The target is the single-stranded DNA-binding protein from Alteromonadales.

Target sequence: MKNLKQNLVLIAGNVSFVDIKESTQKPGEYFGNMSIAYDDGFFDKNNNNQWVERVSFIDVKVTNRFLKQCKNTFNPGDQVNIEGKLIVESWQQDGQNRKAMKVQAEKLVGHATKQEIECLKAAGLLGGNPQS

Starting minibinder sequence: GEKEDDREFGEEYREFMKRSRKFYEEYYEVQDEYYRRFFRERQRYIEENGGEYTDEDNQRVFDQLYDWLYEELLRLYKKYDREGDPGSYVERLQ

Backbone model:
Amino acid sequence: MKNLKQNLVLIAGNVSFVDIKESTQKPGEYFGNMSIAYDDGFFDKNNNNQWVERVSFIDVKVTNRFLKQCKNTFNPGDQVNIEGKLIVESWQQDGQNRKAMKVQAEKLVGHATKQEIECLKAAGLLGGNPQS
Amino acid sequence: GEKEDDREFGEEYREFMKRSRKFYEEYYEVQDEYYRRFFRERQRYIEENGGEYTDEDNQRVFDQLYDWLYEELLRLYKKYDREGDPGSYVERLQ
Repeated sequence: MKNLKQNLVLIAGNVSFVDIKESTQKPGEYFGNMSIAYDDGFFDKNNNNQWVERVSFIDVKVTNRFLKQCKNTFNPGDQVNIEGKLIVESWQQDGQNRKAMKVQAEKLVGHATKQEIECLKAAGLLGGNPQS
Repeated sequence: GEKEDDREFGEEYREFMKRSRKFYEEYYEVQDEYYRRFFRERQRYIEENGGEYTDEDNQRVFDQLYDWLYEELLRLYKKYDREGDPGSYVERLQ
């Protein structure tokens, strides 16, 4: 073994937006990105330990291979649990090198669609108000 | 990763990512502005209340920023033709 391959990210949260495109060159194949809203709130020790609301939006790259493994498409409001790896995307912009970090989704660990969540709430199986 | 999709999809992937990066730039600016406004309003309440900041005050700061953040996110999603739900962000703030 030349090097250890240890690159694992486990994230859970709600899908905030989806940008998935079907390839025009290869119909039926997809690529894209989505964002997962993760509750990253904390107690502020410098102000009487008050709770501060904070949401971290985790950028997730979705590949055709990952999407083909999924039973459902992704929609805003879905709750997801994803296993993936940290990646760095690099590009040139105006003669400058730019970098961005993302999670590349590798395995879908859990997926509750917005509709499933709403149906469970309406049936009284989850807390909250039913939609009516 | 990026190299795999670039090789497989070529120019359409590169064009997709170029547009995506412009969206992310504005998206991060909205996030940063939200937190700048939140802490600024919190400090204003502290100063106006003689150094006190209650849970009710915290809720008021959140409520004051809710519509602005929701509309900013919605505007960005529409500008870049994204299927987005500002509620996924703002509902978690409540």

All structures and effects described here were predicted by a model, not measured.

The first round made S88→G in the binder's fourth helix, where serine grazed target V15 and G77. The model reported a weaker interface, and the starting design remained the current lead. The variant could not be placed reliably, a result that serine's faint contacts did not explain.

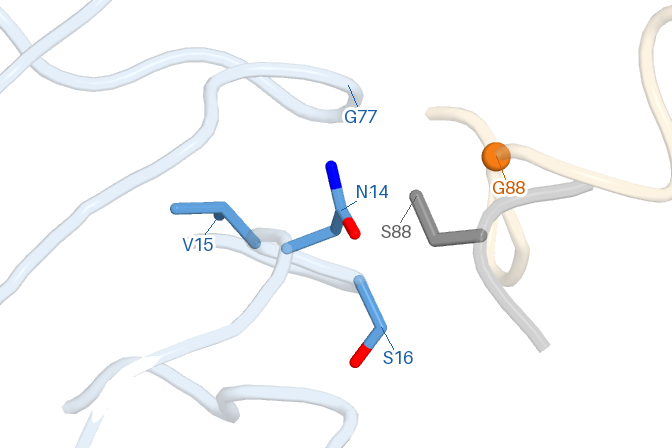
S88→G, with the old residue gray, the new one orange, and target N14, V15, S16 and G77 blue. Throughout, dashed lines are the polar contacts of just the one model drawn; the text follows the consensus of the predictions, so the two can differ.

Round 2 paired Y35→H with D85→G. Binder Y35, in the second helix, brushed target R54 and V55; D85, in a loop, made a backbone hydrogen bond to target S16 and a salt bridge to K114. Predicted affinity fell, and both mutations were dropped. No dependable pose emerged. Losing the charge or loosening the loop may have mattered, but neither mutation was tested alone.

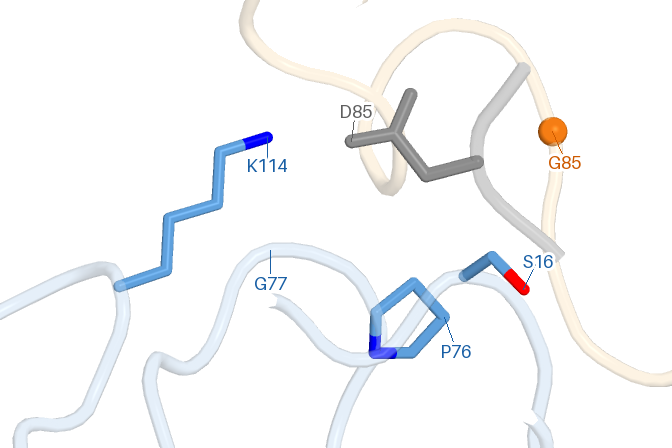
D85→G beside target S16, P76, G77 and K114.

Round 3 combined S88→G with R92→M, one turn along the same helix. The arginine had hydrogen-bonded to target N14 and rested against A37 and D39. After these mutations the binder was predicted to bind more tightly, and it became the current lead. The pose shifted: M92 lay against target G77, binder S20 and Y24 gained hydrogen bonds to target D19, and Y24 gained another to target N33. Since G88 alone had been unfavorable, the benefit probably came from methionine or from the pairing.

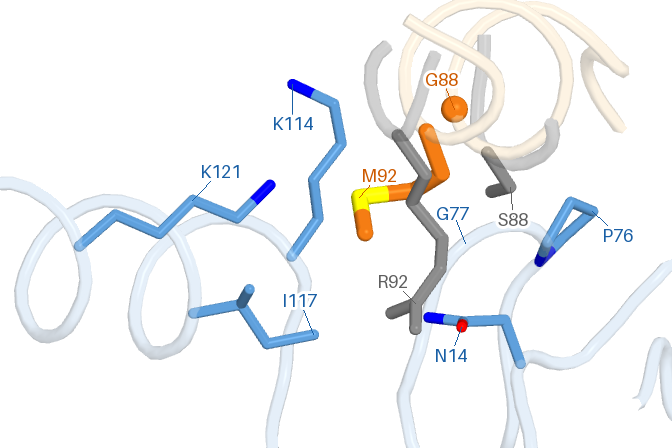
R92→M and S88→G near target N14, P76, G77 and K114.

Round 4 introduced E2→W, E12→L and F16→D. Binder E2 had no stable partner, but in the second helix E12 hydrogen-bonded to target S23 and T24, and F16 contacted target D19, K21, F31 and G32. The variant was predicted to bind far less strongly than the current lead and was discarded. Its placement was uncertain. Removing polar bonds and putting a carboxylate near target D19 were both plausible costs.

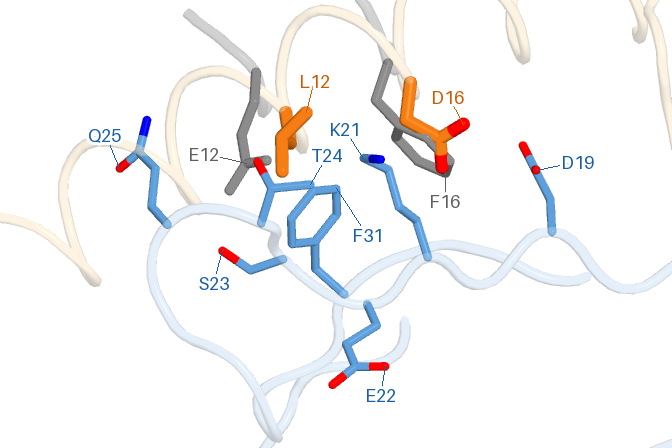
E12→L and F16→D near target D19, K21, S23, T24 and F31.

Round 5 made R82→E, in a binder loop where arginine formed a salt bridge with target D19. The modelled interface weakened greatly, so arginine stayed. No reliable pose was found, but the charge reversal presumably turned attraction into repulsion.

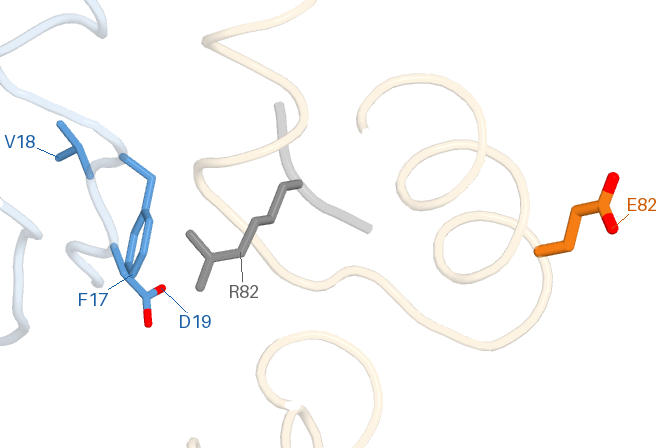
R82→E beside target F17, V18 and D19.

Round 6 made F62→K in the third helix, where phenylalanine had no lasting contact with the target. The model suggested higher affinity, and the mutation was carried forward. Lysine formed a salt bridge with target E53, which also gained a hydrogen bond from binder N58. A long, positive side chain apparently engaged an acid that the ring could not.

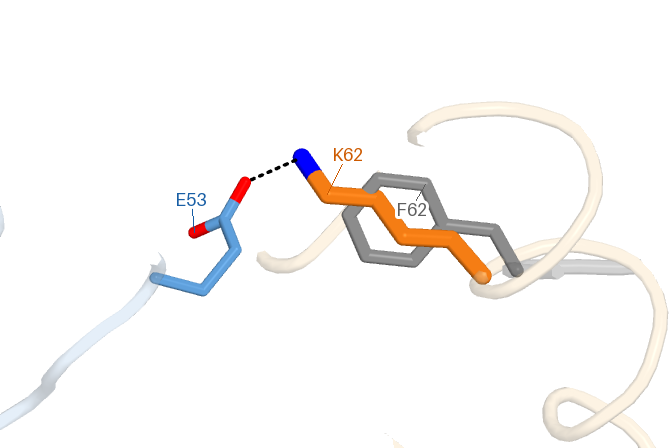
F62→K beside target E53.

Round 7 joined E2→V to K62→Y. Binder E2 only skimmed target K61 and V88, whereas K62 held the bridge to target E53. With this pair the binder was expected to bind much more loosely, and neither mutation was kept. Neither new residue found a steady partner, and binder F38 and N58 lost their contacts with target E53. Loss of the lysine was the likelier cause, though valine could have contributed.

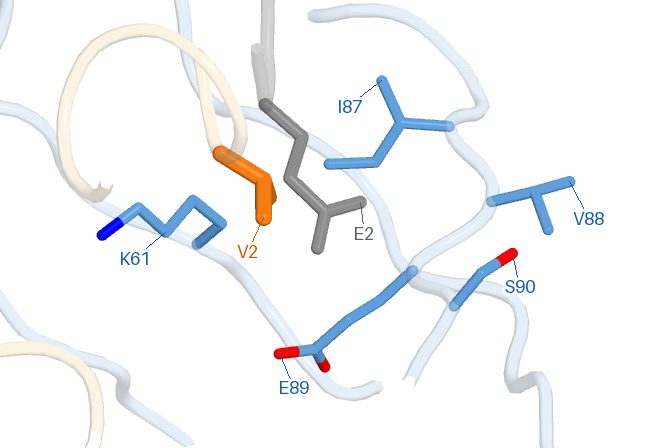
E2→V near target K61, V88, E89 and S90.

Round 8 tested S20→T in the second helix with R82→N. Both original residues engaged target D19, by a hydrogen bond and a salt bridge respectively. Computed binding fell far below that of the current lead, which was retained. T20 barely reached target D19, N82 bonded to the backbone of target V18, and binder Y24 lost its hydrogen bonds in this patch. A new bridge from binder R19 to target D19 seemingly could not replace the original network.

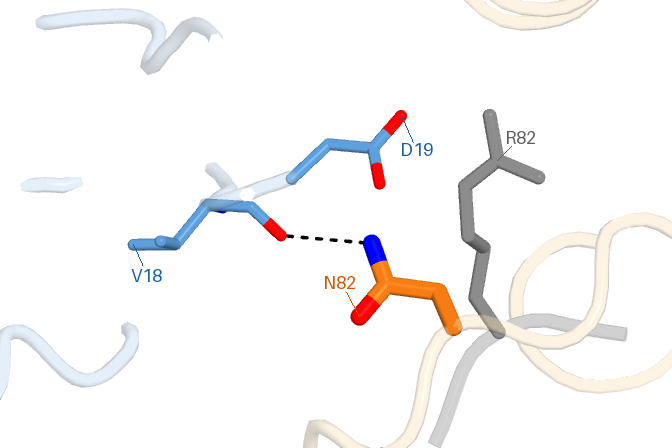
R82→N beside target V18 and D19.

Round 9 made Y89→F in the fourth helix, removing the hydroxyl from a ring that lay against target S16, F57 and P76. The model indicated a weaker interface, and tyrosine stayed. Phenylalanine still met target S16 and F57 but exchanged P76 for A37, while hydrogen bonds to target N33 and Q50 disappeared elsewhere. The hydroxyl may have helped to orient the ring.

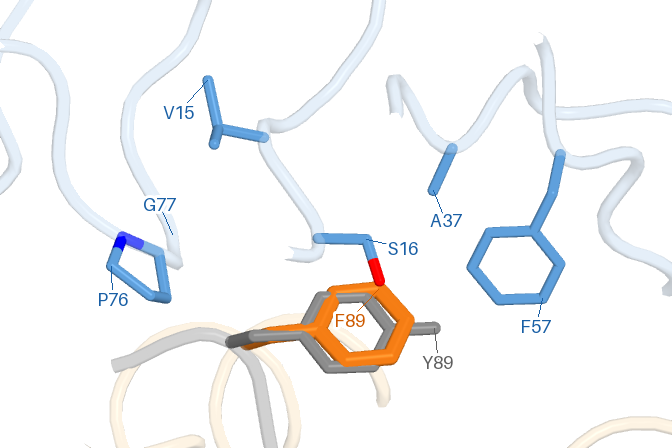
Y89→F among target S16, A37, F57 and P76.

Round 10 replaced the same ring through Y89→Q. Predicted affinity was much lower, and the mutation was rejected. Glutamine touched target F17 and P76 but left S16 and F57. Together, the two substitutions suggested that this site favored an aromatic ring, preferably tyrosine.

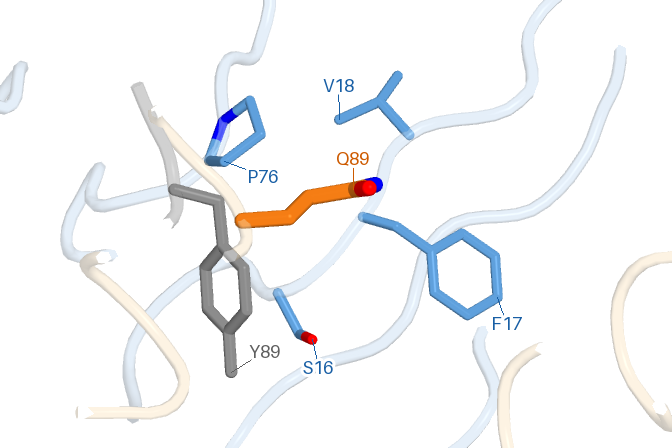
Y89→Q beside target S16, F17, V18 and P76.

Round 11 brought K3→D, Y24→R and F38→Y. Binder K3, near the N-terminus, had no regular partner. In the second helix, Y24 lay on target F17 and hydrogen-bonded to D19 and N33, while F38 leaned on target E53. The resulting binder was predicted to bind more tightly and became the current lead.

D3 formed a salt bridge with target K61. R24 kept the contact with target F17 and bridged to D59, despite the target's positive K102 nearby. Y38 added a hydrogen bond to the backbone of target E53. Each gained a complementary polar partner, so any of them could have contributed.

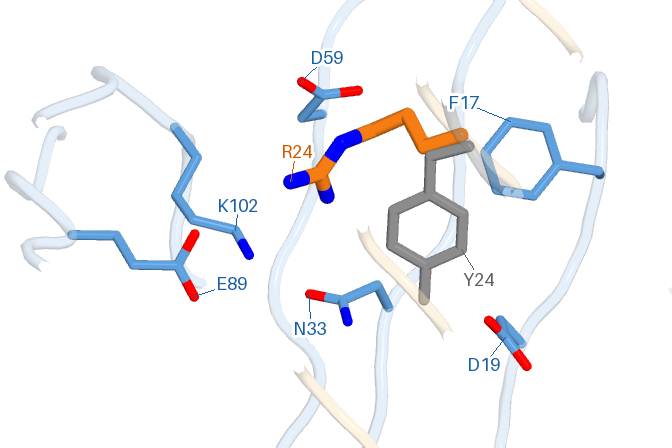
Y24→R among target F17, D19, N33, D59 and K102.

Round 12 combined E4→W with S20→K. Binder E4, in the first helix, grazed target R65, and S20 hydrogen-bonded to target D19. The variant was predicted to bind far less strongly than the current lead and was set aside. Tryptophan only brushed target K61, and lysine lay against D19 without a hydrogen bond or salt bridge. Position 20 may have needed serine's small size, although its effect was not isolated.

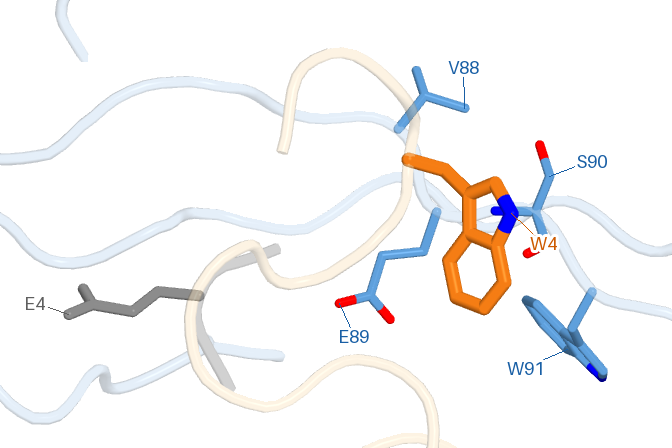
E4→W near target V88, E89, S90 and W91.

Round 13 made M92→Y, where methionine now rested on target N14. The modelled interface was about as strong as before, and methionine was retained. Tyrosine made the same contact, suggesting that either large, uncharged side chain would serve.

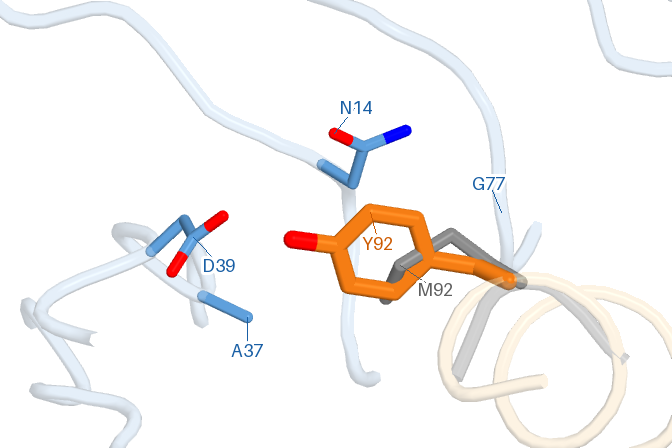
M92→Y near target N14, A37, D39 and G77.

Round 14 made Y38→H, replacing a ring that touched target E53 and hydrogen-bonded to its backbone. The model left affinity roughly where it was, and the current lead stood. Histidine kept the packing without the hydrogen bond, which therefore seemed dispensable.

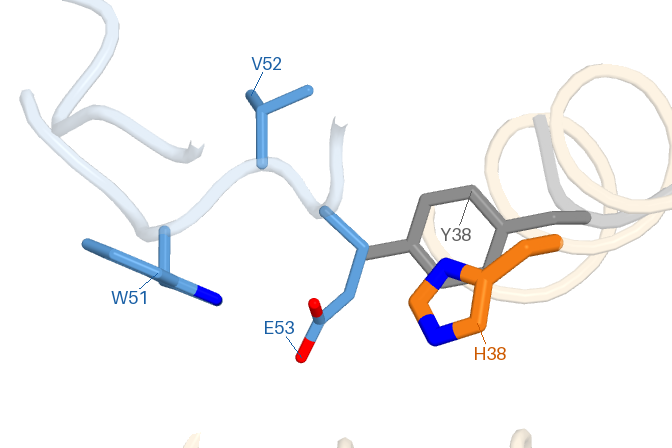
Y38→H beside target W51, V52 and E53.

Round 15 paired E8→D with Y28→L. Binder E8, in the first helix, formed a salt bridge with target K26. Y28, in the second, contacted target F17, F57 and D59 and hydrogen-bonded to S35 and D59. Afterwards the binder was predicted to bind more loosely, and both mutations were dropped. Aspartate scarcely reached target K26, and leucine held no steady contact. Shorter reach at either position could have been responsible.

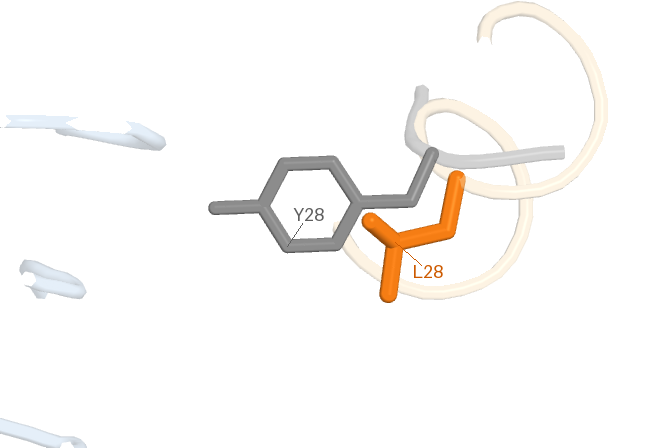
Y28→L, with no target residue close enough to be drawn.

Round 16 made G88→I, where glycine lightly touched target P76, G77 and K114. Computed binding was far weaker than for the current lead, so glycine stayed. Isoleucine pressed against target P76 and K114, while the binder's second helix lost contacts with target S16, E53 and W51. The branched side chain may have disturbed the seating of the binder.

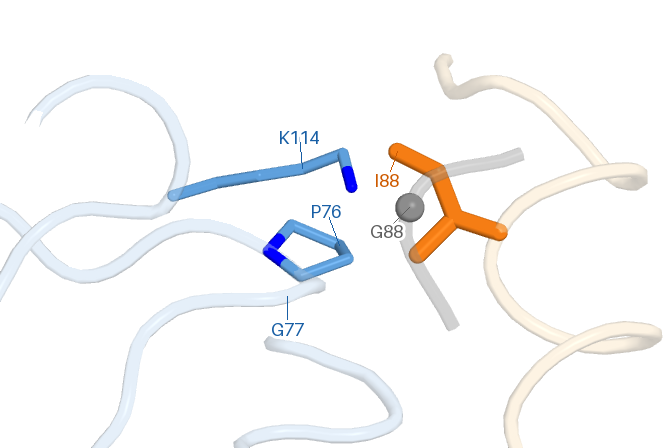
G88→I beside target P76, G77 and K114.

Round 17 made F23→Y in the second helix, adding a hydroxyl to a ring that rested on target F17. The model reported a weaker interface, and phenylalanine was kept. Tyrosine touched target D19 as well as F17, but binder Y27 lost a hydrogen bond to target S16, and Y28 lost contact with target F17. Accommodating the hydroxyl may have displaced these neighboring rings.

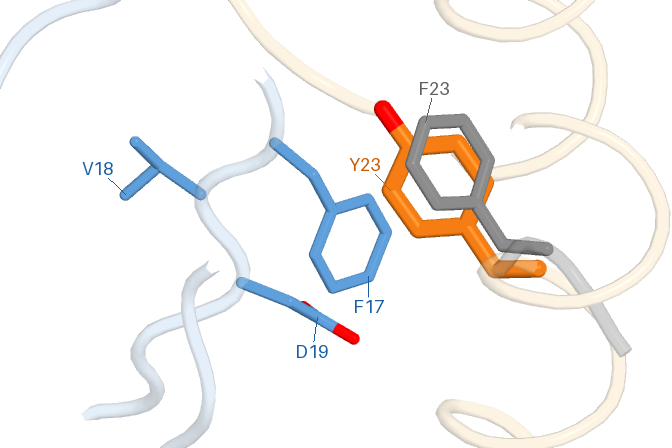
F23→Y beside target F17, V18 and D19.

The best design overall came from round 11 and carried K3→D, Y24→R, F38→Y, F62→K, S88→G and R92→M. Its interface was confidently modelled, and its predicted binding ranked far above that of the start.

Final sequence: GEDEDDREFGEEYREFMKRSRKFREEYYEVQDEYYRRYFRERQRYIEENGGEYTDEDNQRVKDQLYDWLYEELLRLYKKYDREGDPGGYVEMLQ

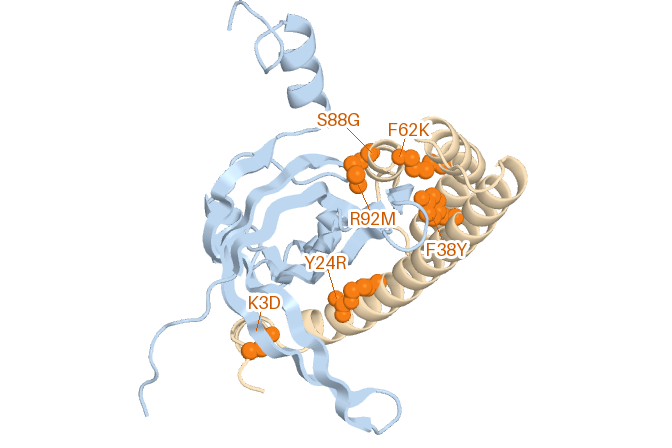
The final complex, with the target pale blue, the binder pale orange, and side chains that differ from the start as orange spheres.

The predictions favored a binder whose long second helix laid aromatic rings across the target's strands: Y13 and F16 on target F31, and F23, Y27 and Y28 around target F17. Binder F9 added to the first patch, and Y89 joined Y28 on target F57. Opposite charges surrounded this packing. Binder R82, R24 and K62 met target D19, D59 and E53 respectively, while binder D3 and D5 met target K61, and E8 met target K26. Single mutations supported the positive charges at 82 and 62 most directly.

The favored design also kept binder positions 20 and 88 small, and the model tolerated methionine or tyrosine at 92 and tyrosine or histidine at 38. The predictions argued against an acid facing target D19, a bulky branched residue at binder position 88, loss of the ring or its hydroxyl at 89, and an added hydroxyl at 23.